# Nanobody side chains at the surface of a Moorella PIN domain protein

The target is a PIN domain protein from Moorella: MDAVVDASAILCAYFPDELSSKAKKLMLDYALGRTNLFGPRLLALELINACLVASRRRRINDEVFIKTAKEITALQIAWIDVEQEAERIFSLSRKYQISAYDTAYIAAAQIKGCELFTADQRLHNAVKKDLKFVRLLSEYP

The starting nanobody, numbered sequentially along its chain: QVQLQESGGGLVQAGGSLRLSCAVSGIISEGDPMYWYRQAPGKQRELVAIIIGDRLQLYADSAKGRFTISRDNTKNTVYLQMDNLKPEDTAVYYCNARKGSDQYWGQGTQVTVSS

This is the structural model for those sequences.
Amino acid sequence: MDAVVDASAILCAYFPDELSSKAKKLMLDYALGRTNLFGPRLLALELINACLVASRRRRINDEVFIKTAKEITALQIAWIDVEQEAERIFSLSRKYQISAYDTAYIAAAQIKGCELFTADQRLHNAVKKDLKFVRLLSEYP
Amino acid sequence: QVQLQESGGGLVQAGGSLRLSCAVSGIISEGDPMYWYRQAPGKQRELVAIIIGDRLQLYADSAKGRFTISRDNTKNTVYLQMDNLKPEDTAVYYCNARKGSDQYWGQGTQVTVSS
């Protein structure tokens, strides 16, 4: 299957979290070729930032952080170009009161025609009544 | 070109431990997964463990809690530490690498667990 993922979903596989088993199932399917991972290109920078935030919370030394960030950004994620989607991103961001960054993931999923998996409960709650393809990582099969 | 050579198999009593090694010849990038599979006589080859980079380890249910996959990039080697071995773990163990759409397999190493 194809899936758009955000940084929150991927980081759950690398750092201890209540969703680690679901995140690891997603990564297992990726590694076995059962699931192809997609995202907007900004995901690469968001993965680095999420590693930085996690390392500060856990007081991980810089060498471990840099290595983790390099490994996560080396994942084979296919990029979806959302730069031509300004009107869609603006309209959805205003309708659901979410950032353009969050909406970039939604736009990527709409363009690809697949589900978005996120561990961000706030994002899911904002859109779940209308945009059923935005799924919680806890719902990953 | 990637070539894989497994070693460390053998005969061990139930409850014992073995460490398998997979020597990698060639270049595997940090994002390319490395795998351990096993095949018992008359059965299909089944996944045991996956490592992506050296931080993300993923296990089949049969291996969880007993087996540990690891990687030493300075020695270009992937390991499978197998603890609390059971007769059901008797199989030929295979190392597998995937680089893009290409797959590489070792020749396998026999693990035999006696009761």

Every structure described here, and every gain, loss or absence of change, is a computed estimate rather than a measurement.

## CDR1 and the hydrophobic residues of CDR2

The first candidate changes Gly31 to Tyr and Ile50 to Val, and predicted affinity improves. Ile50 rests against the target's Leu28, Ala31 and Leu32, whereas the shorter valine only grazes the first two. Gly31 brushes target Ala74, and the tyrosine finds no steady partner here. These contacts do not explain the gain, and neither edit can be credited alone. Both enter the working design.

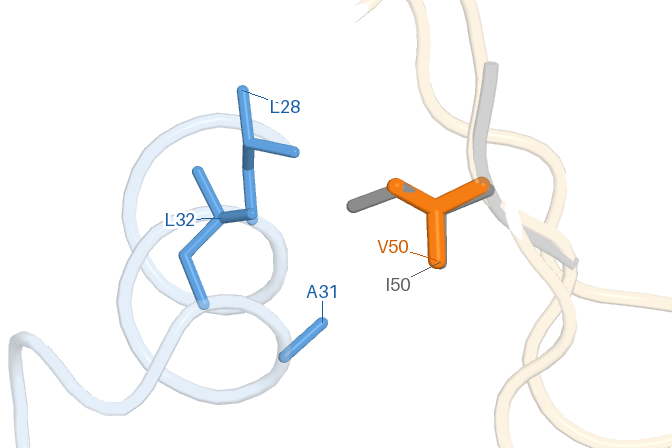
Ile50 to Val beside target Leu28, Ala31 and Leu32, with the old side chain gray, the new one orange and target residues blue. Throughout, dashed lines are the polar contacts of just the one model drawn; the discussion ignores those that don't recur across predictions.

Carrying Ile52 to Arg, Leu56 to Val and Gln57 to Asp, the binder is expected to attach far less firmly. In the working design, Ile52 covers target Tyr30 and Ala31, Leu56 meets target Ala13, Tyr14 and Met27, and Gln57 has no stable contact. The candidate cannot be placed reliably and is dropped. Adding charge and shortening a side chain may both be costly on so nonpolar a surface.

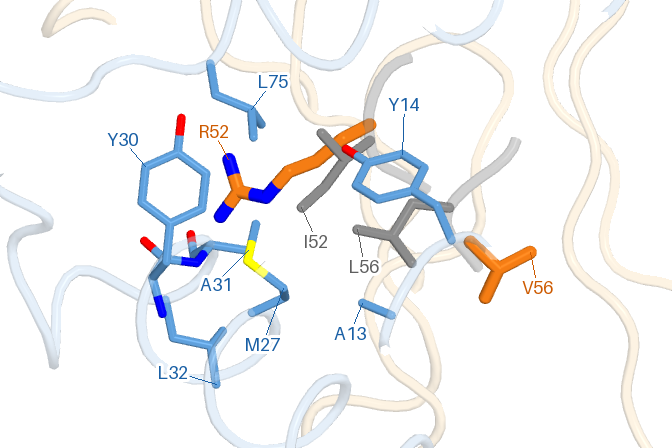
Ile52 to Arg and Leu56 to Val, overlaid on the earlier pose, near target Tyr14, Met27, Tyr30 and Ala31.

Once Leu56 to Phe, Leu58 to Ala and Arg98 to Phe are in the sequence, predicted affinity is much lower. Leu58 normally lies along target Lys24, Met27 and Leu28, while Arg98 only skims target Ala31. No dependable arrangement emerges, so one can only infer that enlarging one leucine and truncating the other spoils their shared fit around Met27. None is kept.

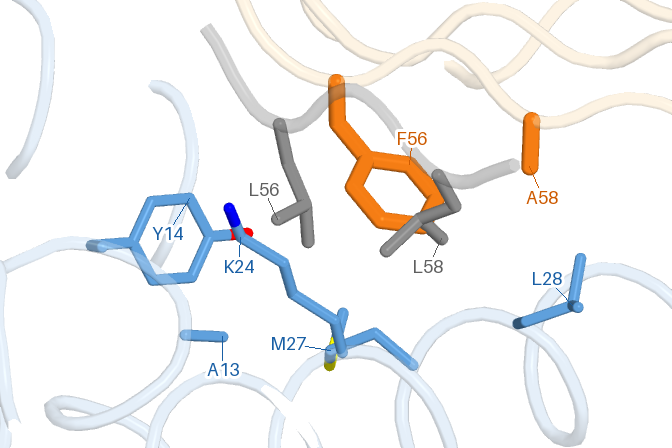
Leu56 to Phe and Leu58 to Ala, with target Ala13, Tyr14, Lys24, Met27 and Leu28.

## The CDR2 tip and the target helix bearing Glu71

Arg55 to Leu is computed to be an affinity-enhancing edit. The arginine hydrogen-bonds to target Thr68 and leans on Thr68 and Glu71. Leucine gives up that bond, keeps both packing contacts and the backbone hydrogen bond to Glu71, and also reaches target Lys67. It plausibly suits the aliphatic stems of these residues, while removing a positive charge near the lysine. Leu55 joins the working design.

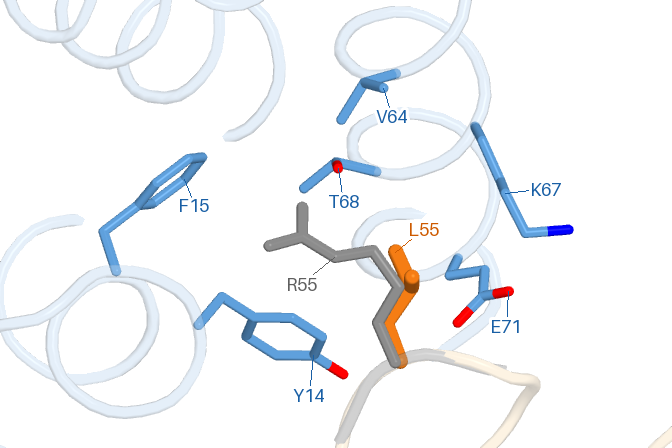
Arg55 to Leu among target Tyr14, Lys67, Thr68 and Glu71.

With Gly53 to Met, Asp54 to Gly and Leu55 to Ser, modelled affinity worsens. Methionine adds contact with target Glu71 and Ala74, but Gly54 forfeits the aspartate's salt bridge to target Lys67. Ser55 touches target Tyr14 and hydrogen-bonds to Glu71 instead of covering the helix. Losing the leucine's nonpolar surface may outweigh these additions, and the working design stands.

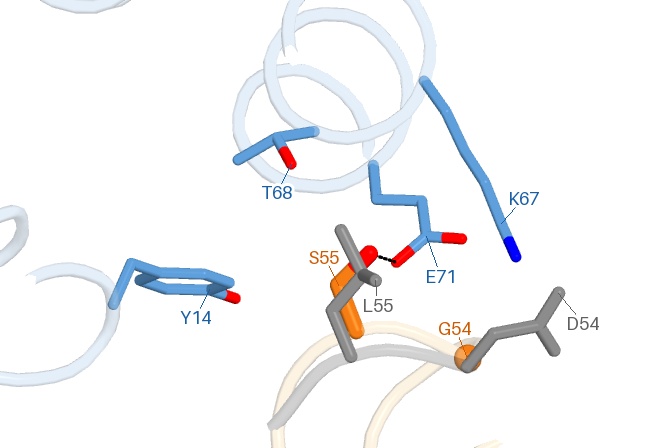
Leu55 to Ser and Asp54 to Gly beside target Tyr14, Lys67, Thr68 and Glu71.

A binder bearing Tyr35 to Asp, Asp54 to Phe and Leu55 to Phe is predicted to hold far less firmly. Phe55 preserves the leucine's partners, but Phe54 loses the salt bridge. Asp35 loses the tyrosine's hydrogen bond to the backbone of target Ala31 and most of its contact with target Leu32. Elsewhere, binder Leu58 leaves Met27, while binder Tyr31 gains target Glu71 and Ala74 and binder Asp32 bonds to target Gln76. A carboxylate beside nonpolar residues or aromatic bulk at the tip could be responsible, and all three edits are discarded.

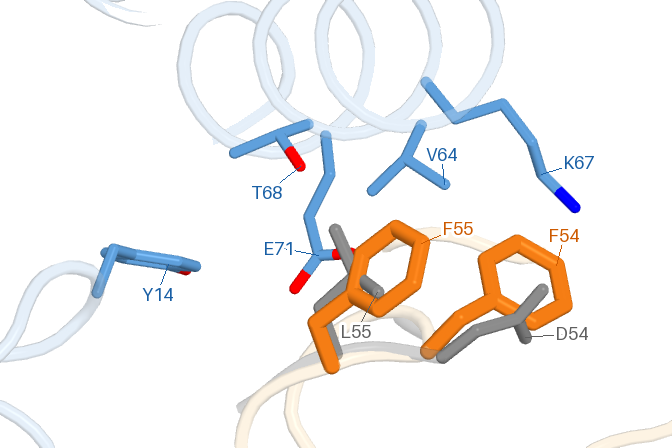
Leu55 to Phe and Asp54 to Phe near target Val64, Lys67, Thr68 and Glu71.

## Around target Ala31 and Lys67

Once Ile52 becomes Val, expected affinity is about unchanged. Close contact with target Tyr30 and Ala31 gives way to glancing contact with Ala31, Glu71 and Leu75. The position apparently tolerates a smaller aliphatic residue, although Ile52 stays.

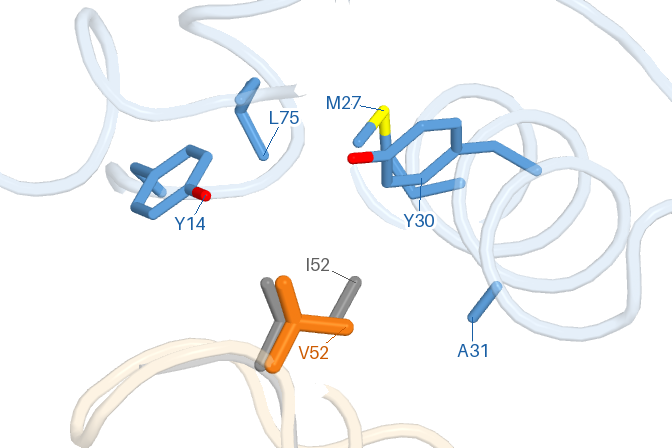
Ile52 to Val beside target Tyr30, Ala31 and Leu75.

Asp54 to Asn is essentially affinity-neutral in the prediction. The aspartate pairs with target Lys67 but also lies near the like-charged target Glu71, whereas asparagine retains only the backbone hydrogen bond to Glu71. Lost attraction and relieved repulsion may roughly cancel. Asp54 remains.

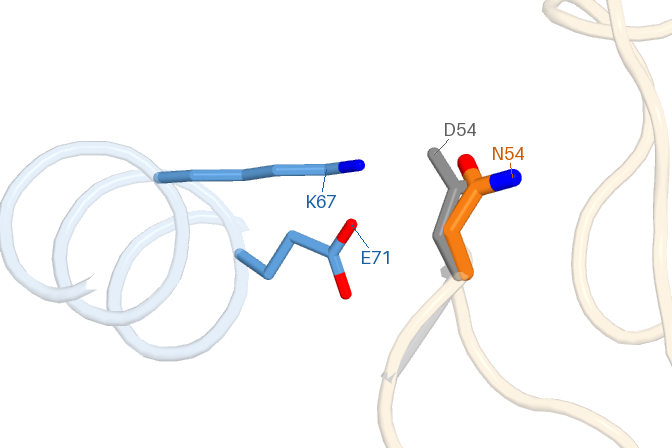
Asp54 to Asn with target Lys67 and Glu71.

The next candidate changes Pro33 to Ile, and predicted affinity is maintained. Isoleucine settles against target Ala31, which proline only brushes, and binder Tyr31 gains contact with target Glu71 and Ala74. The added contact brings no evident benefit, and proline is retained.

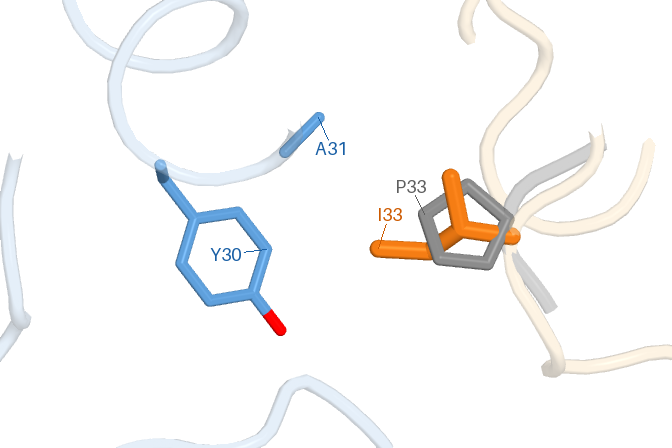
Pro33 to Ile near target Tyr30 and Ala31.

Carrying Tyr35 to Asp, Leu56 to Gly and Tyr59 to Ile, the binder is expected to attach much more weakly. Its position on the target is too uncertain to assign new contacts. Tyr59 is marginal, just reaching target Leu28, so the likelier causes are the loss of Leu56 from its hydrophobic patch and the charge replacing Tyr35. The candidate is set aside.

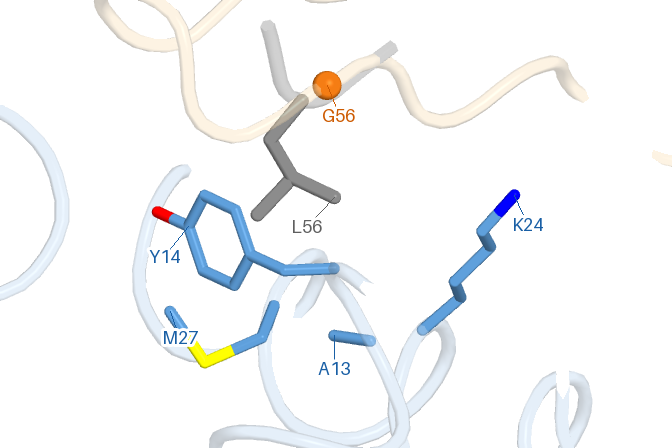
Leu56 to Gly, overlaid on the earlier pose, with target Ala13, Tyr14, Lys24 and Met27.

With Gly53 to Tyr and Leu55 to Trp in the sequence, computed affinity is far lower. Tyr53 meets target Glu71 and Ala74. Trp55 exchanges target Lys67 and Thr68 for Tyr14 and Leu75 and loses the backbone bond to Glu71, while binder Leu56 parts from Tyr14. The two large rings may push the loop out of its seat, and neither is adopted.

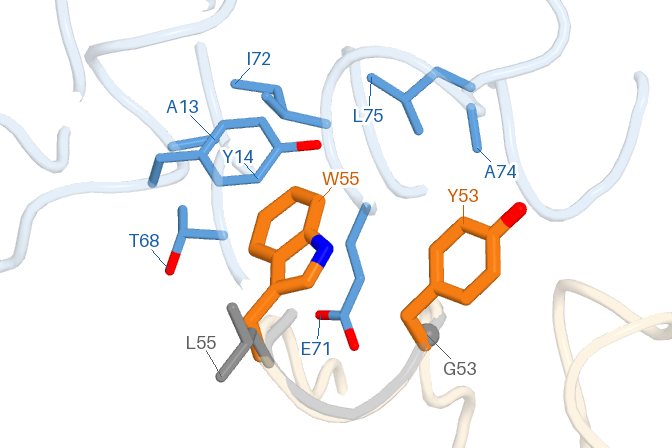
Leu55 to Trp and Gly53 to Tyr among target Tyr14, Thr68, Glu71, Ala74 and Leu75.

Tyr35 to Asn is modelled as a roughly neutral edit. The hydrogen bond to target Ala31 disappears and contact with target Leu32 fades. Binder Tyr31, Asp32 and Leu58 shift their contacts just as they do in the candidate combining Asp35 with two phenylalanines, and the gains may offset the losses. Losing the tyrosine's bond therefore seems insufficient to explain that earlier large decline. Tyr35 stays.

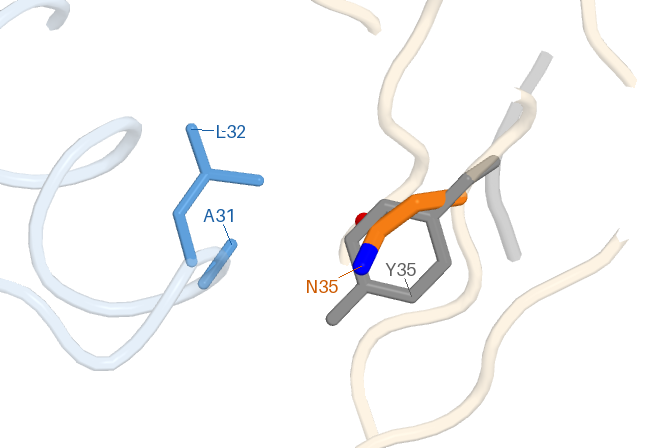
Tyr35 to Asn beside target Ala31 and Leu32.

## CDR3 and the CDR2 turn

When Arg98 changes to Lys, predicted affinity holds about level. The positive charge is conserved and only a faint contact with target Ala31 is lost, consistent with a peripheral position. Arginine is kept.

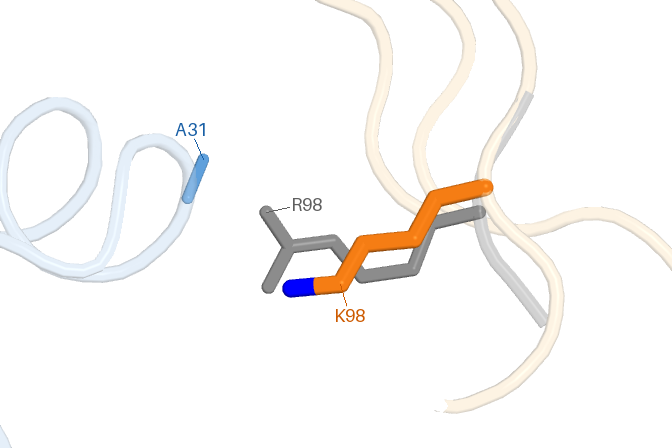
Arg98 to Lys near target Ala31.

Carrying Asp54 to Gly alone, the binder is expected to attach about as firmly as before. As with asparagine, the salt bridge to target Lys67 and the repulsion from target Glu71 vanish together, while the backbone bond survives. This suggests that the earlier candidate containing Gly54 suffers mainly from Met53, Ser55 or the combination. The working design is unaltered.

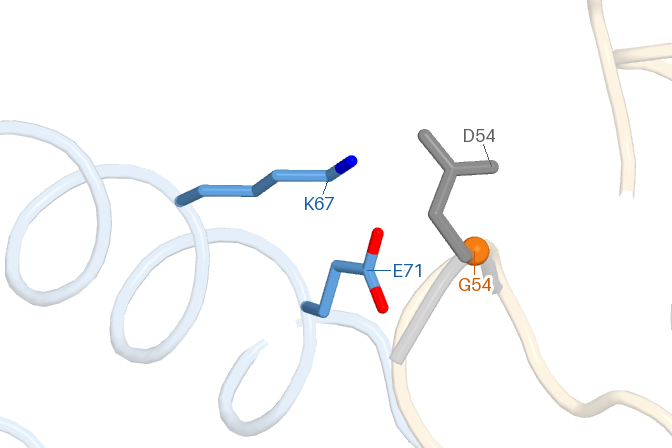
Asp54 to Gly with target Lys67 and Glu71.

Once Asp54 to Ser, Gln57 to Gly and Gln103 to Asn are in place, predicted affinity is higher. Serine hydrogen-bonds to both target Lys67 and Glu71 and keeps the backbone bond. A hydroxyl can both accept and donate, so it suits oppositely charged neighbours without repelling either. Gly57 sheds a slight contact with target Lys24, and position 103 has no steady contact before or after. Serine offers the most visible explanation, but it is not isolated, and glycine could alter the loop's conformation. All three edits are carried forward.

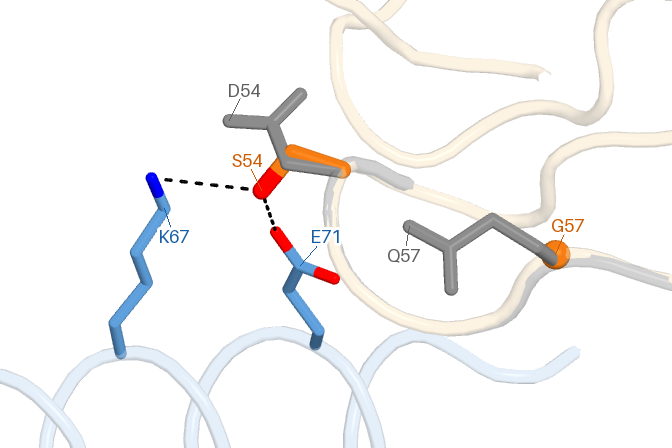
Asp54 to Ser and Gln57 to Gly, with target Lys67 and Glu71.

Combining Val50 to Ile, Ser54 to Asn and Leu55 to His is computed to reduce affinity sharply. Ile50 recovers its contacts with target Leu28, Ala31 and Leu32, but Asn54 lacks the serine's side-chain bonds. His55 gains a hydrogen bond to target Glu71 while losing target Thr68. The restored packing does not rescue the combination, which is dropped.

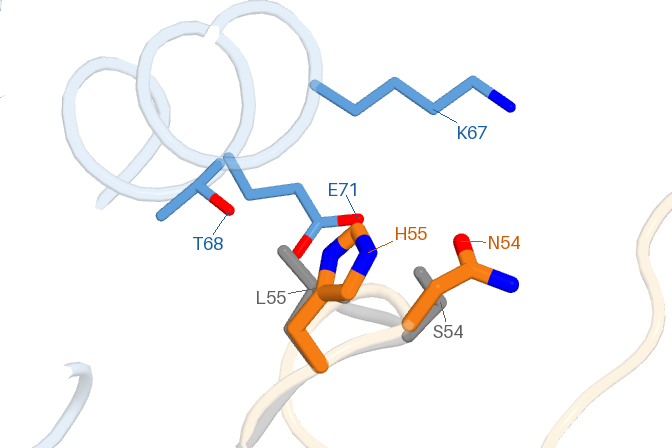
Leu55 to His and Ser54 to Asn beside target Lys67, Thr68 and Glu71.

With Leu55 to His alone, predicted affinity worsens. Histidine again bonds to target Glu71 and leaves target Thr68, and binder Ser54 loses its bond to target Lys67. A flat, polar ring seems to fit this helix less well than leucine, which is retained. The steeper fall of the preceding candidate suggests a further cost from Ile50, Asn54 or both.

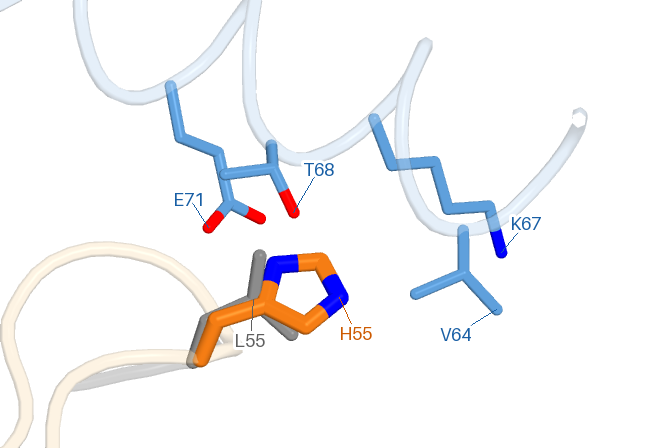
Leu55 to His near target Val64, Lys67, Thr68 and Glu71.

## The interface as a whole

The best design carries Tyr31, Val50, Ser54, Leu55, Gly57 and Asn103. It has a confidently modelled interface and is predicted to bind far better than the starting nanobody.

Its sequence is: QVQLQESGGGLVQAGGSLRLSCAVSGIISEYDPMYWYRQAPGKQRELVAVIIGSLLGLYADSAKGRFTISRDNTKNTVYLQMDNLKPEDTAVYYCNARKGSDNYWGQGTQVTVSS

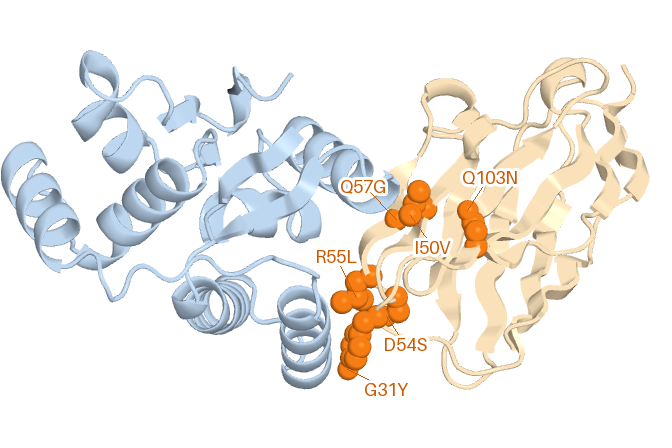
The final complex, with the target pale blue, the binder pale orange and side chains that differ from the start as orange spheres.

The predictions favor a binder centred on medium-sized aliphatic side chains in CDR2. Ile52, Leu56 and Leu58 cover the target surface around Tyr14, Met27, Leu28 and Ala31, with valine tolerated at 52. Against the Lys67–Glu71 helix, they favor leucine at 55, the only gain traced to a single edit, and backbone hydrogen bonds from 54 and 55 to Glu71. Position 54 needs no charge, and a small hydroxyl appears to suit it. At the margins, binder Tyr31 lies against target Lys70, Glu71 and Ala74, while binder Pro33, Tyr35 and Leu47 border target Ala31 and Leu32, with some latitude at 33 and 35.

The predictions disfavor polar or charged replacements for Leu55. On the less direct evidence of combined edits, they also disfavor bulky residues at 53 to 55, resizing Leu56 or Leu58, and charge at 35 or 52. They reward a close fit of the CDR2 loop more consistently than they reward additional contacts.